The target was phenolic acid decarboxylase from Streptomyces.

Target sequence: MAYYRALDEGATLRHHFRHADEEDGLWYFEAVPDRGELVVIKQVELTSAGQLHQYSWEHLEDEHGGLTDQAVDPEKDPLEPIPAGEFHQVWNR

Starting nanobody, numbered sequentially along the chain: AVQLQASGGGFVQPGGSLRLSCAASGFTSNIRAMGWFRQAPGKEREFVSAIFGRPDMTYYADSVKGRFTISRDNSKNTVYLQMNSLRAEDTATYYCAANRTNGYDDESKLYWGQGTQVTVSS

Computed backbone of the complex, before any changes:
């Protein structure tokens, strides 16, 4: 889908977040502004079993999950802001 | 965990309309699709409608096509089901459901909200 690719290729500001779920899984997100929303363009699930599932415009979904289409609200969502380097260490594994 | 809160049910005469809402809260950033199921007494729960994607893609069970419309807020934590031309056979408990994928084939993998009752009666 061209929508997410255009956001990724055109972004000048990127935000990164982490969330620890109740099953000891870790989630990482890269989000960019689009028309008043923060839209997730990259997503990682690191399961408690150590499996890594990654999603972007190159790989939108599989049998384990998919790139969220929910907007991020940093004030309401249980997401911790993180440095870009922390995200990239997980993404580039 | 994600919480789903459905509302908008009620009593209506045949031919009438209702609008259901479902608001998601908590960890919503792993949700890809949201939608509706319904269950009448003594029957199996059945798929009604789902919405996902950017831009929105919508899907409907054959029994509701042309009468029901699913939509969502662009902030994307709330979905709606506009139900028009209601019939007695639409009487059911309606459940909001969310999924990490766009599939609704495996109901055991869905996140479920509490039901809201819709009763269509003369």

All structures were modeled, and the binding outcomes drawn from them were predictions rather than measurements.

## Candidate 1: p.Asn30Ile

With p.Asn30Ile in CDR1, predicted affinity rose. Both side chains rested against target Trp27, but nonpolar isoleucine probably suited the aromatic ring better than a polar amide did. This candidate became the parent sequence, the basis for further mutation.

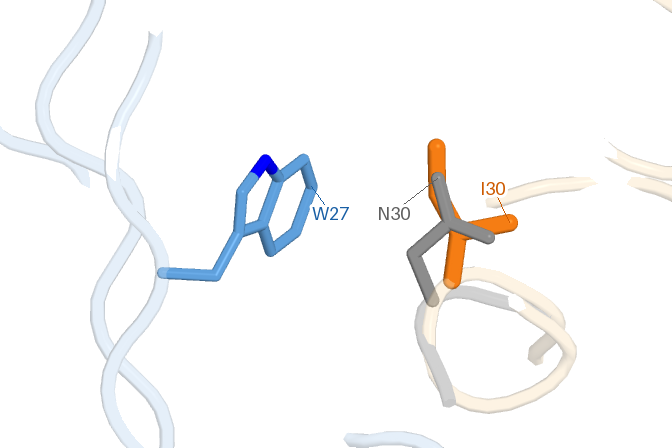
The p.Asn30Ile site, with the old side chain gray, the new one orange and target Trp27 blue. Only one of the repeated predictions is pictured each time, with dashes for its possible hydrogen bonds; only those that persist from model to model count as bonds in the text.

## Candidate 2: p.Met34Arg and p.Thr101His

Combining p.Met34Arg in CDR1 with p.Thr101His in CDR3 ranked lower, and neither was kept. Met34 had only grazed target Gln70; arginine hydrogen-bonded to it, while binder Asn77 lost its own bond there. Thr101 had touched target Gly65, whereas histidine also reached Glu63 and His64 and bonded to the Asp62 backbone. The added contacts did not explain the decline, and either mutation could have caused it.

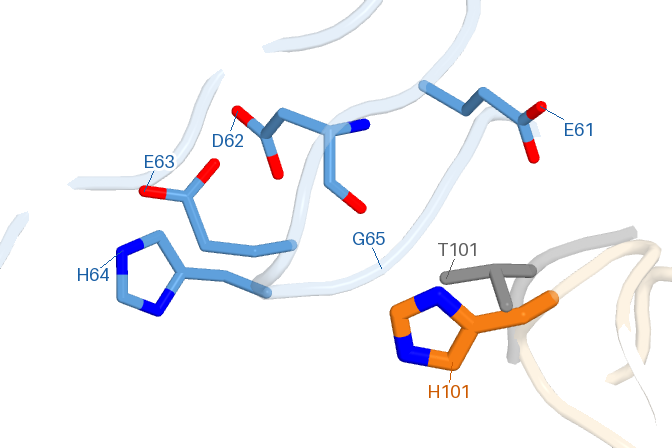
The p.Thr101His site beside target Glu61 through Gly65.

## Candidate 3: p.Phe27Met

Predicted affinity fell sharply with p.Phe27Met in CDR1. The binder's phenylalanine had nestled among target His19, Trp27, Phe29 and Pro78. Methionine reached target Leu79 but lost Trp27, and binder Arg32 lost its hydrogen bond to the target Leu67 backbone. A flexible chain seemed a poor substitute for a flat ring in this aromatic patch.

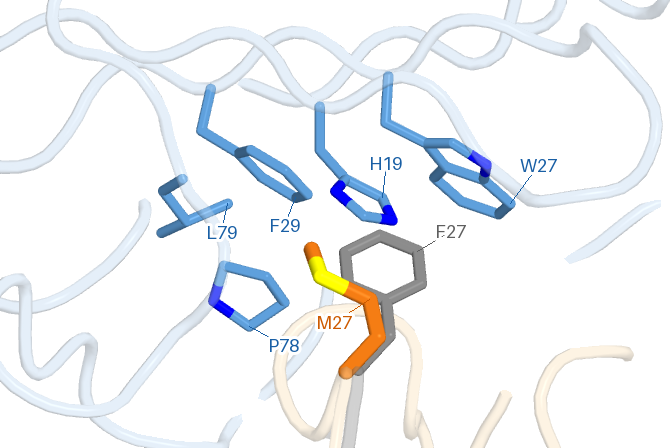
The p.Phe27Met site among target His19, Trp27, Phe29, Pro78 and Leu79.

## Candidate 4: p.Arg54Met

The CDR2 mutation p.Arg54Met ranked far lower. Arginine had lain against target Tyr3, Tyr4, Val39 and Asp69, forming a salt bridge with Glu37 and a hydrogen bond to the Asp69 backbone. The mutant could not be placed reliably on the target, plausibly because methionine offered a nonpolar chain without the charged, hydrogen-bonding tip.

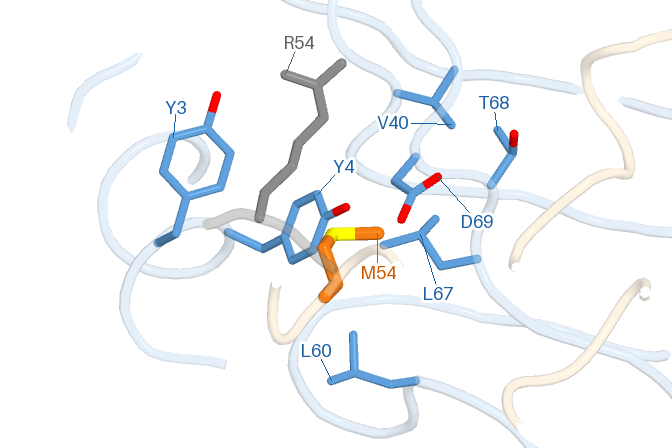
The p.Arg54Met variant laid onto the parent's pose, near target Tyr3, Tyr4 and Asp69.

## Candidate 5: p.Phe27Leu

A large fall in predicted affinity followed p.Phe27Leu. Leucine retained target His19 and Pro78 but lost Trp27 and Phe29. Together with the methionine result, this suggested that hydrophobicity alone was insufficient and that the ring's size and shape mattered.

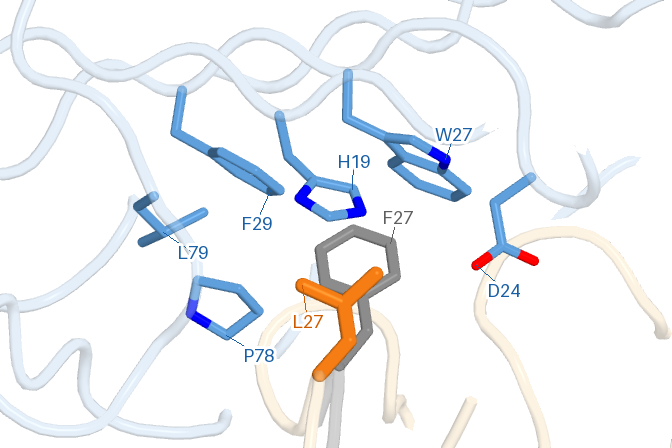
The p.Phe27Leu site with target His19, Trp27, Phe29 and Pro78.

## Candidate 6: p.Arg54Lys

With p.Arg54Lys, the candidate ranked far below the parent sequence. Lysine preserved the positive charge, yet no dependable binding geometry emerged. Arginine's broad guanidinium group was probably needed to engage target Glu37 and the Asp69 backbone together.

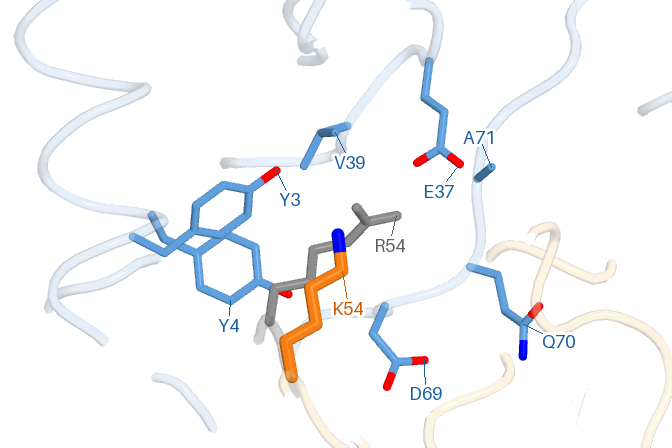
The p.Arg54Lys site near target Tyr3, Tyr4, Glu37, Val39 and Asp69.

## Candidate 7: p.Arg32Leu and p.Arg54Ser

Pairing p.Arg32Leu in CDR1 with p.Arg54Ser made predicted affinity fall steeply. Binder Arg32 had formed a salt bridge with target Glu61, touched Gly66 and bonded to the Leu67 backbone. With both arginines gone, the binder's placement was uncertain. Replacing Arg54 alone had already had that effect, so the leucine's share remained unknown.

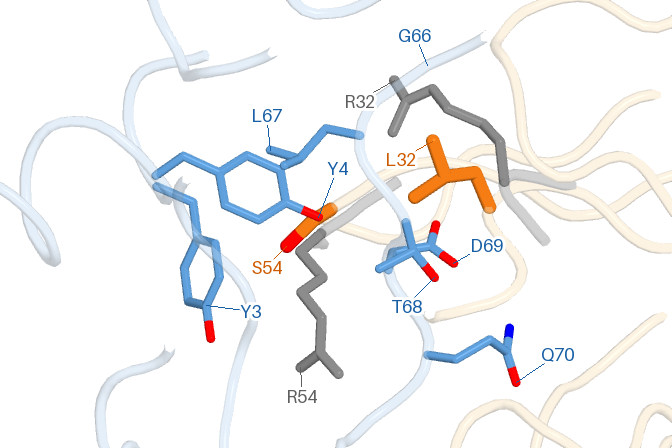
The p.Arg32Leu and p.Arg54Ser variant laid onto the parent's pose, near target Tyr3, Tyr4 and Gly66 through Gln70.

## Candidate 8: p.Phe27His and p.Arg32Tyr

The candidate carrying p.Phe27His and p.Arg32Tyr ranked much lower. Of phenylalanine's partners, the smaller, more polar histidine kept only target His19, to which it hydrogen-bonded. Tyrosine replaced the salt bridge to target Glu61 with a hydrogen bond and lost the Leu67 bond. The binder shifted, and its Arg100 traded a salt bridge with target Glu45 for one with Asp24, also releasing His64 and Gly66. Neither mutation could be blamed individually.

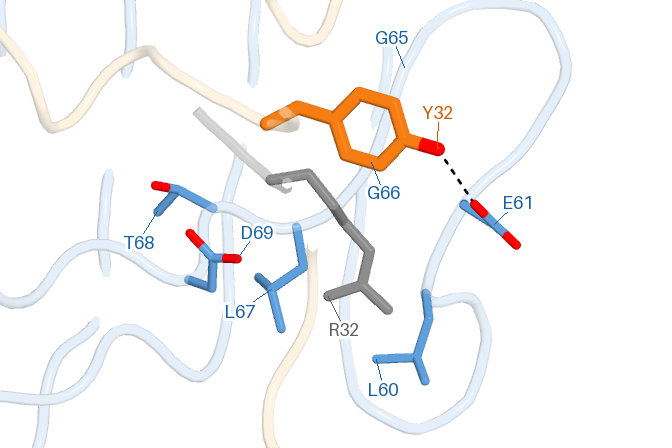
The p.Arg32Tyr site beside target Glu61, Gly66 and Leu67.

## Candidate 9: p.Arg32Ile

On its own, p.Arg32Ile lowered predicted affinity greatly. Isoleucine lay against target Gly66 and Leu67, but its side chain could neither pair with Glu61 nor donate a hydrogen bond. Arginine's polar interactions therefore appeared to matter more than simply filling the space.

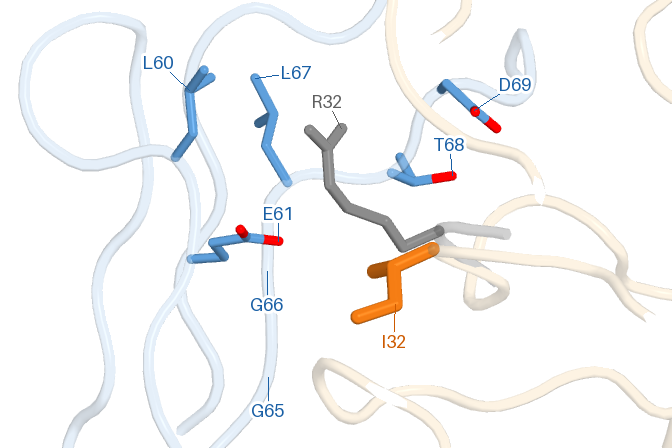
The p.Arg32Ile site with target Glu61, Gly66 and Leu67.

## Candidate 10: p.Ser29Leu

The CDR1 mutation p.Ser29Leu ranked higher. Serine had touched target Phe29 and hydrogen-bonded through its backbone to Thr68. Leucine preserved these interactions while fitting against target Thr68, Gln70, Val72 and Leu79, apparently filling a largely nonpolar hollow. It joined Ile30 in the parent sequence.

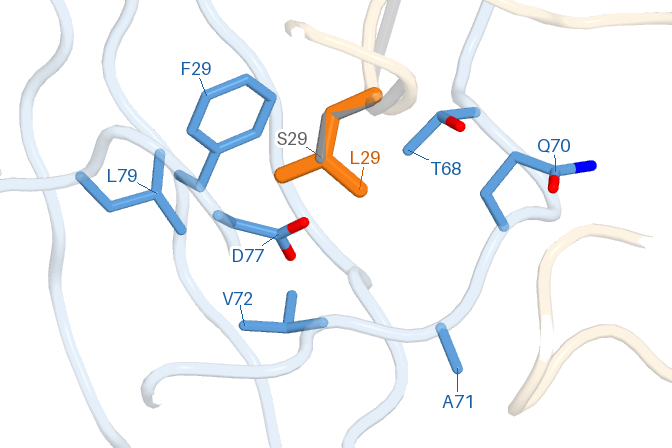
The p.Ser29Leu site among target Phe29, Thr68, Gln70, Val72 and Leu79.

## Candidate 11: p.Leu29Val

Predicted affinity dropped a long way with p.Leu29Val. Valine kept only the contacts that serine had made, presumably being too short to reach target Val72 and Leu79. Elsewhere, binder Asn77 lost its bond to target Gln70, and binder Arg100 its links to target Glu45 and His64. New contacts, including those with target Asp24, did not compensate, so leucine stayed.

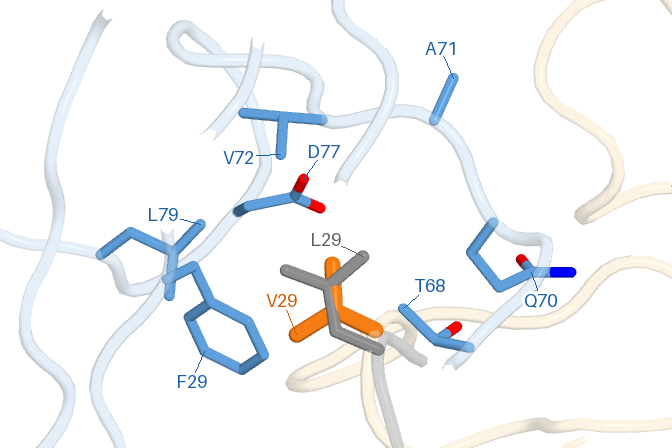
The p.Leu29Val site with target Phe29, Thr68, Val72 and Leu79.

## Candidate 12: p.Gly53Asn

In CDR2, p.Gly53Asn ranked lower. Glycine had hydrogen-bonded to target Asp69 through its backbone. Asparagine also bonded to Asp69, but the binder moved, separating its Ile31 from target Thr68 and Gln70 and its Leu29 from target Val72. The original arrangement probably left little room for a side chain here.

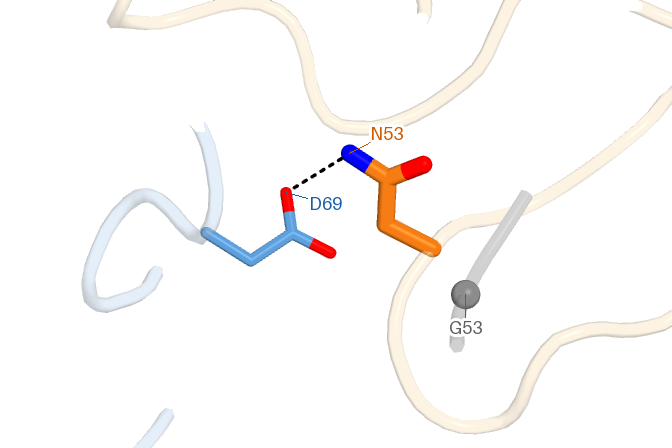
The p.Gly53Asn site beside target Asp69, with the parent laid onto the new pose.

## Candidate 13: p.Gly53His

With p.Gly53His, predicted affinity fell markedly. Histidine bonded to target Gln70 instead of Asp69. The binder shifted again, its Ile31 losing the same contacts and its Arg32 losing the bond to target Leu67. A heavier penalty for a bulkier residue was consistent with crowding, and Gly53 was retained.

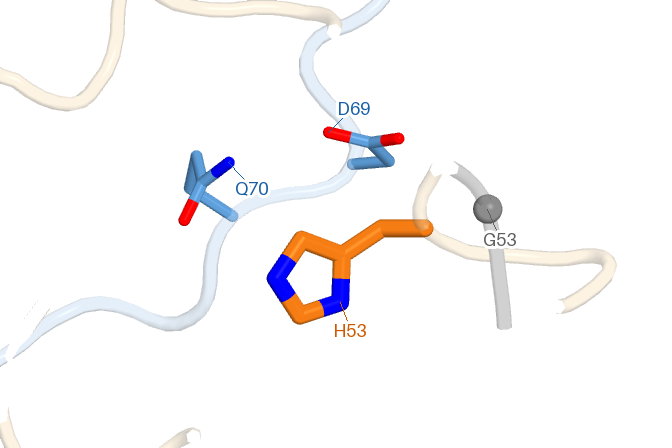
The p.Gly53His site near target Asp69 and Gln70, with the parent laid onto the new pose.

## Candidate 14: p.Ala33Gly and p.Asn102Lys

Together, p.Ala33Gly in CDR1 and p.Asn102Lys in CDR3 raised predicted affinity. Ala33 had made no lasting contact, whereas the glycine backbone bonded to target Asp69, and binder Ile31 gained a backbone-to-backbone bond with that residue. Lysine gave up asparagine's hydrogen bond to target Glu61 but lay against both Glu61 and Asp62. Glycine may have let the loop settle closer, and lysine may have suited the acidic surroundings, although no salt bridge appeared. Their effects could not be separated, and both entered the parent sequence.

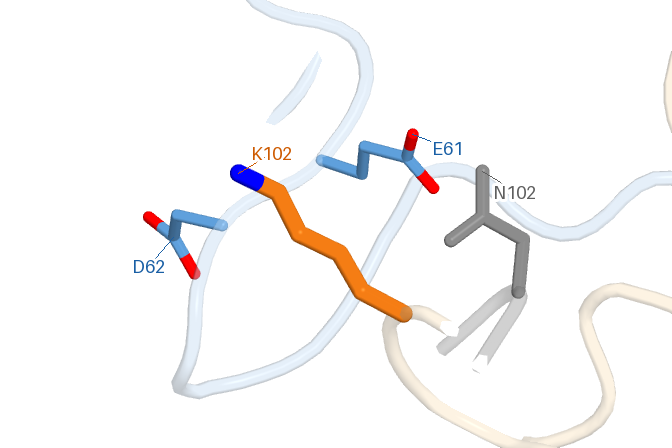
The p.Asn102Lys site beside target Glu61 and Asp62.

## Candidate 15: p.Met34His

Predicted affinity was essentially unchanged by p.Met34His. Methionine had no persistent contact, and histidine merely brushed target Gln70. Binder Asn74 gained a hydrogen bond to that glutamine, perhaps offset by repulsion as binder Asp73 approached target Glu37. The parent sequence kept Met34.

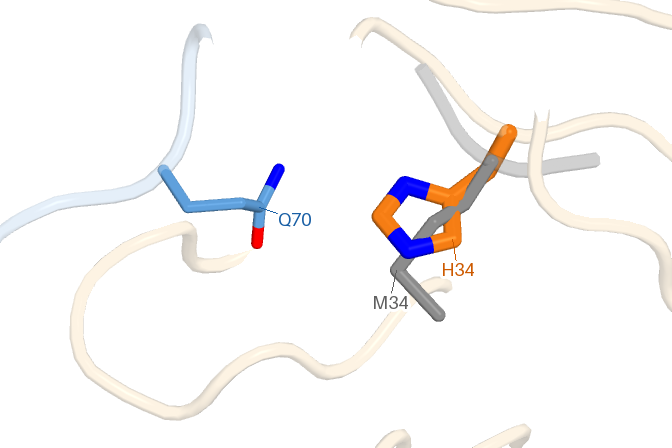
The p.Met34His site near target Gln70.

## Candidate 16: p.Arg32Asn and p.Lys102Ser

The combination of p.Arg32Asn and p.Lys102Ser ranked lower and was dropped. Asparagine only skimmed target Leu67, Thr68 and Asp69, without arginine's salt bridge to Glu61. Serine touched target Trp27 instead of Glu61 and Asp62. Removing positive charge beside this acidic loop was a plausible cause, though neither mutation was tested alone.

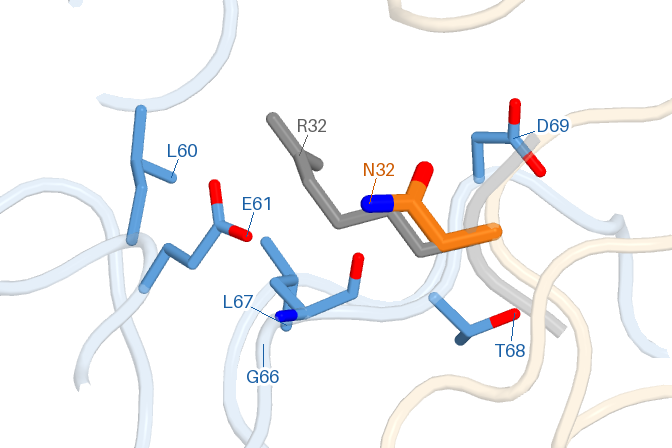
The p.Arg32Asn site with target Glu61, Leu67, Thr68 and Asp69.

## Candidate 17: p.Leu29Ile and p.Arg100Ser

Predicted affinity fell heavily when p.Leu29Ile accompanied p.Arg100Ser in CDR3. Isoleucine kept leucine's partners except target Leu79. Arg100 had formed a salt bridge with target Glu45 and bonded to the His64 and Gly66 backbones, whereas serine found no stable partner. Binder Phe27 also parted from target Trp27 and Phe29. The arginine's removal looked the greater chemical loss, but either mutation could have contributed.

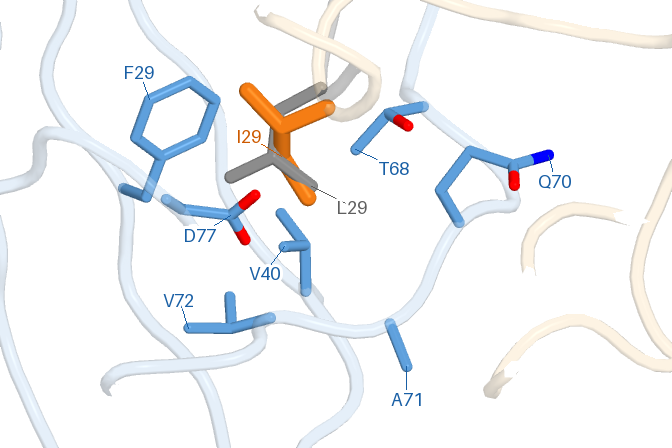
The p.Leu29Ile site among target Phe29, Thr68, Gln70 and Val72.

## The highest-ranked design

Candidate 14 was the best overall, carrying p.Ser29Leu, p.Asn30Ile, p.Ala33Gly and p.Asn102Lys. It ranked far above the starting nanobody, and its interface was modeled with confidence.

Final sequence: AVQLQASGGGFVQPGGSLRLSCAASGFTLIIRGMGWFRQAPGKEREFVSAIFGRPDMTYYADSVKGRFTISRDNSKNTVYLQMNSLRAEDTATYYCAANRTKGYDDESKLYWGQGTQVTVSS

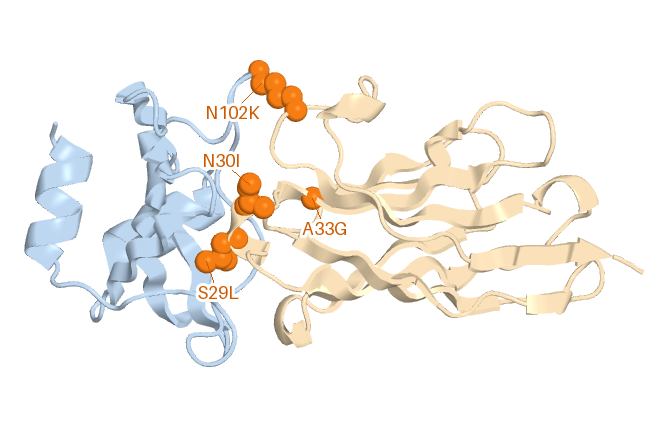
The final complex, with the target pale blue, the binder pale orange and side chains differing from the start as orange spheres.

## What the predictions favored

Against the target's nonpolar surface, the predictions favored a binder with an aromatic Phe27, a Leu29 long enough to reach target Val72 and Leu79, and a hydrophobic Ile30 on target Trp27.

For the acidic residues, they favored binder Arg32, Arg54 and Arg100, paired respectively with target Glu61, Glu37 and Glu45, each also bonding to target backbone. The evidence for Arg100 was less direct, since it was never changed alone. Binder Gly53 and Gly33 offered backbone bonds to target Asp69, and binder Lys102 lay beside target Glu61 and Asp62, though Gly33 and Lys102 were supported only as a pair. Binder Ile31, Arg72 and Asn77 also engaged target Thr68 through Gln70 but were never varied.

The predictions disfavored aliphatic replacements for binder Phe27, shorter residues at 29, added bulk at 53 and loss of the interface arginines, even to lysine at 54. New contacts often came with a lower rank when established ones were lost along the way.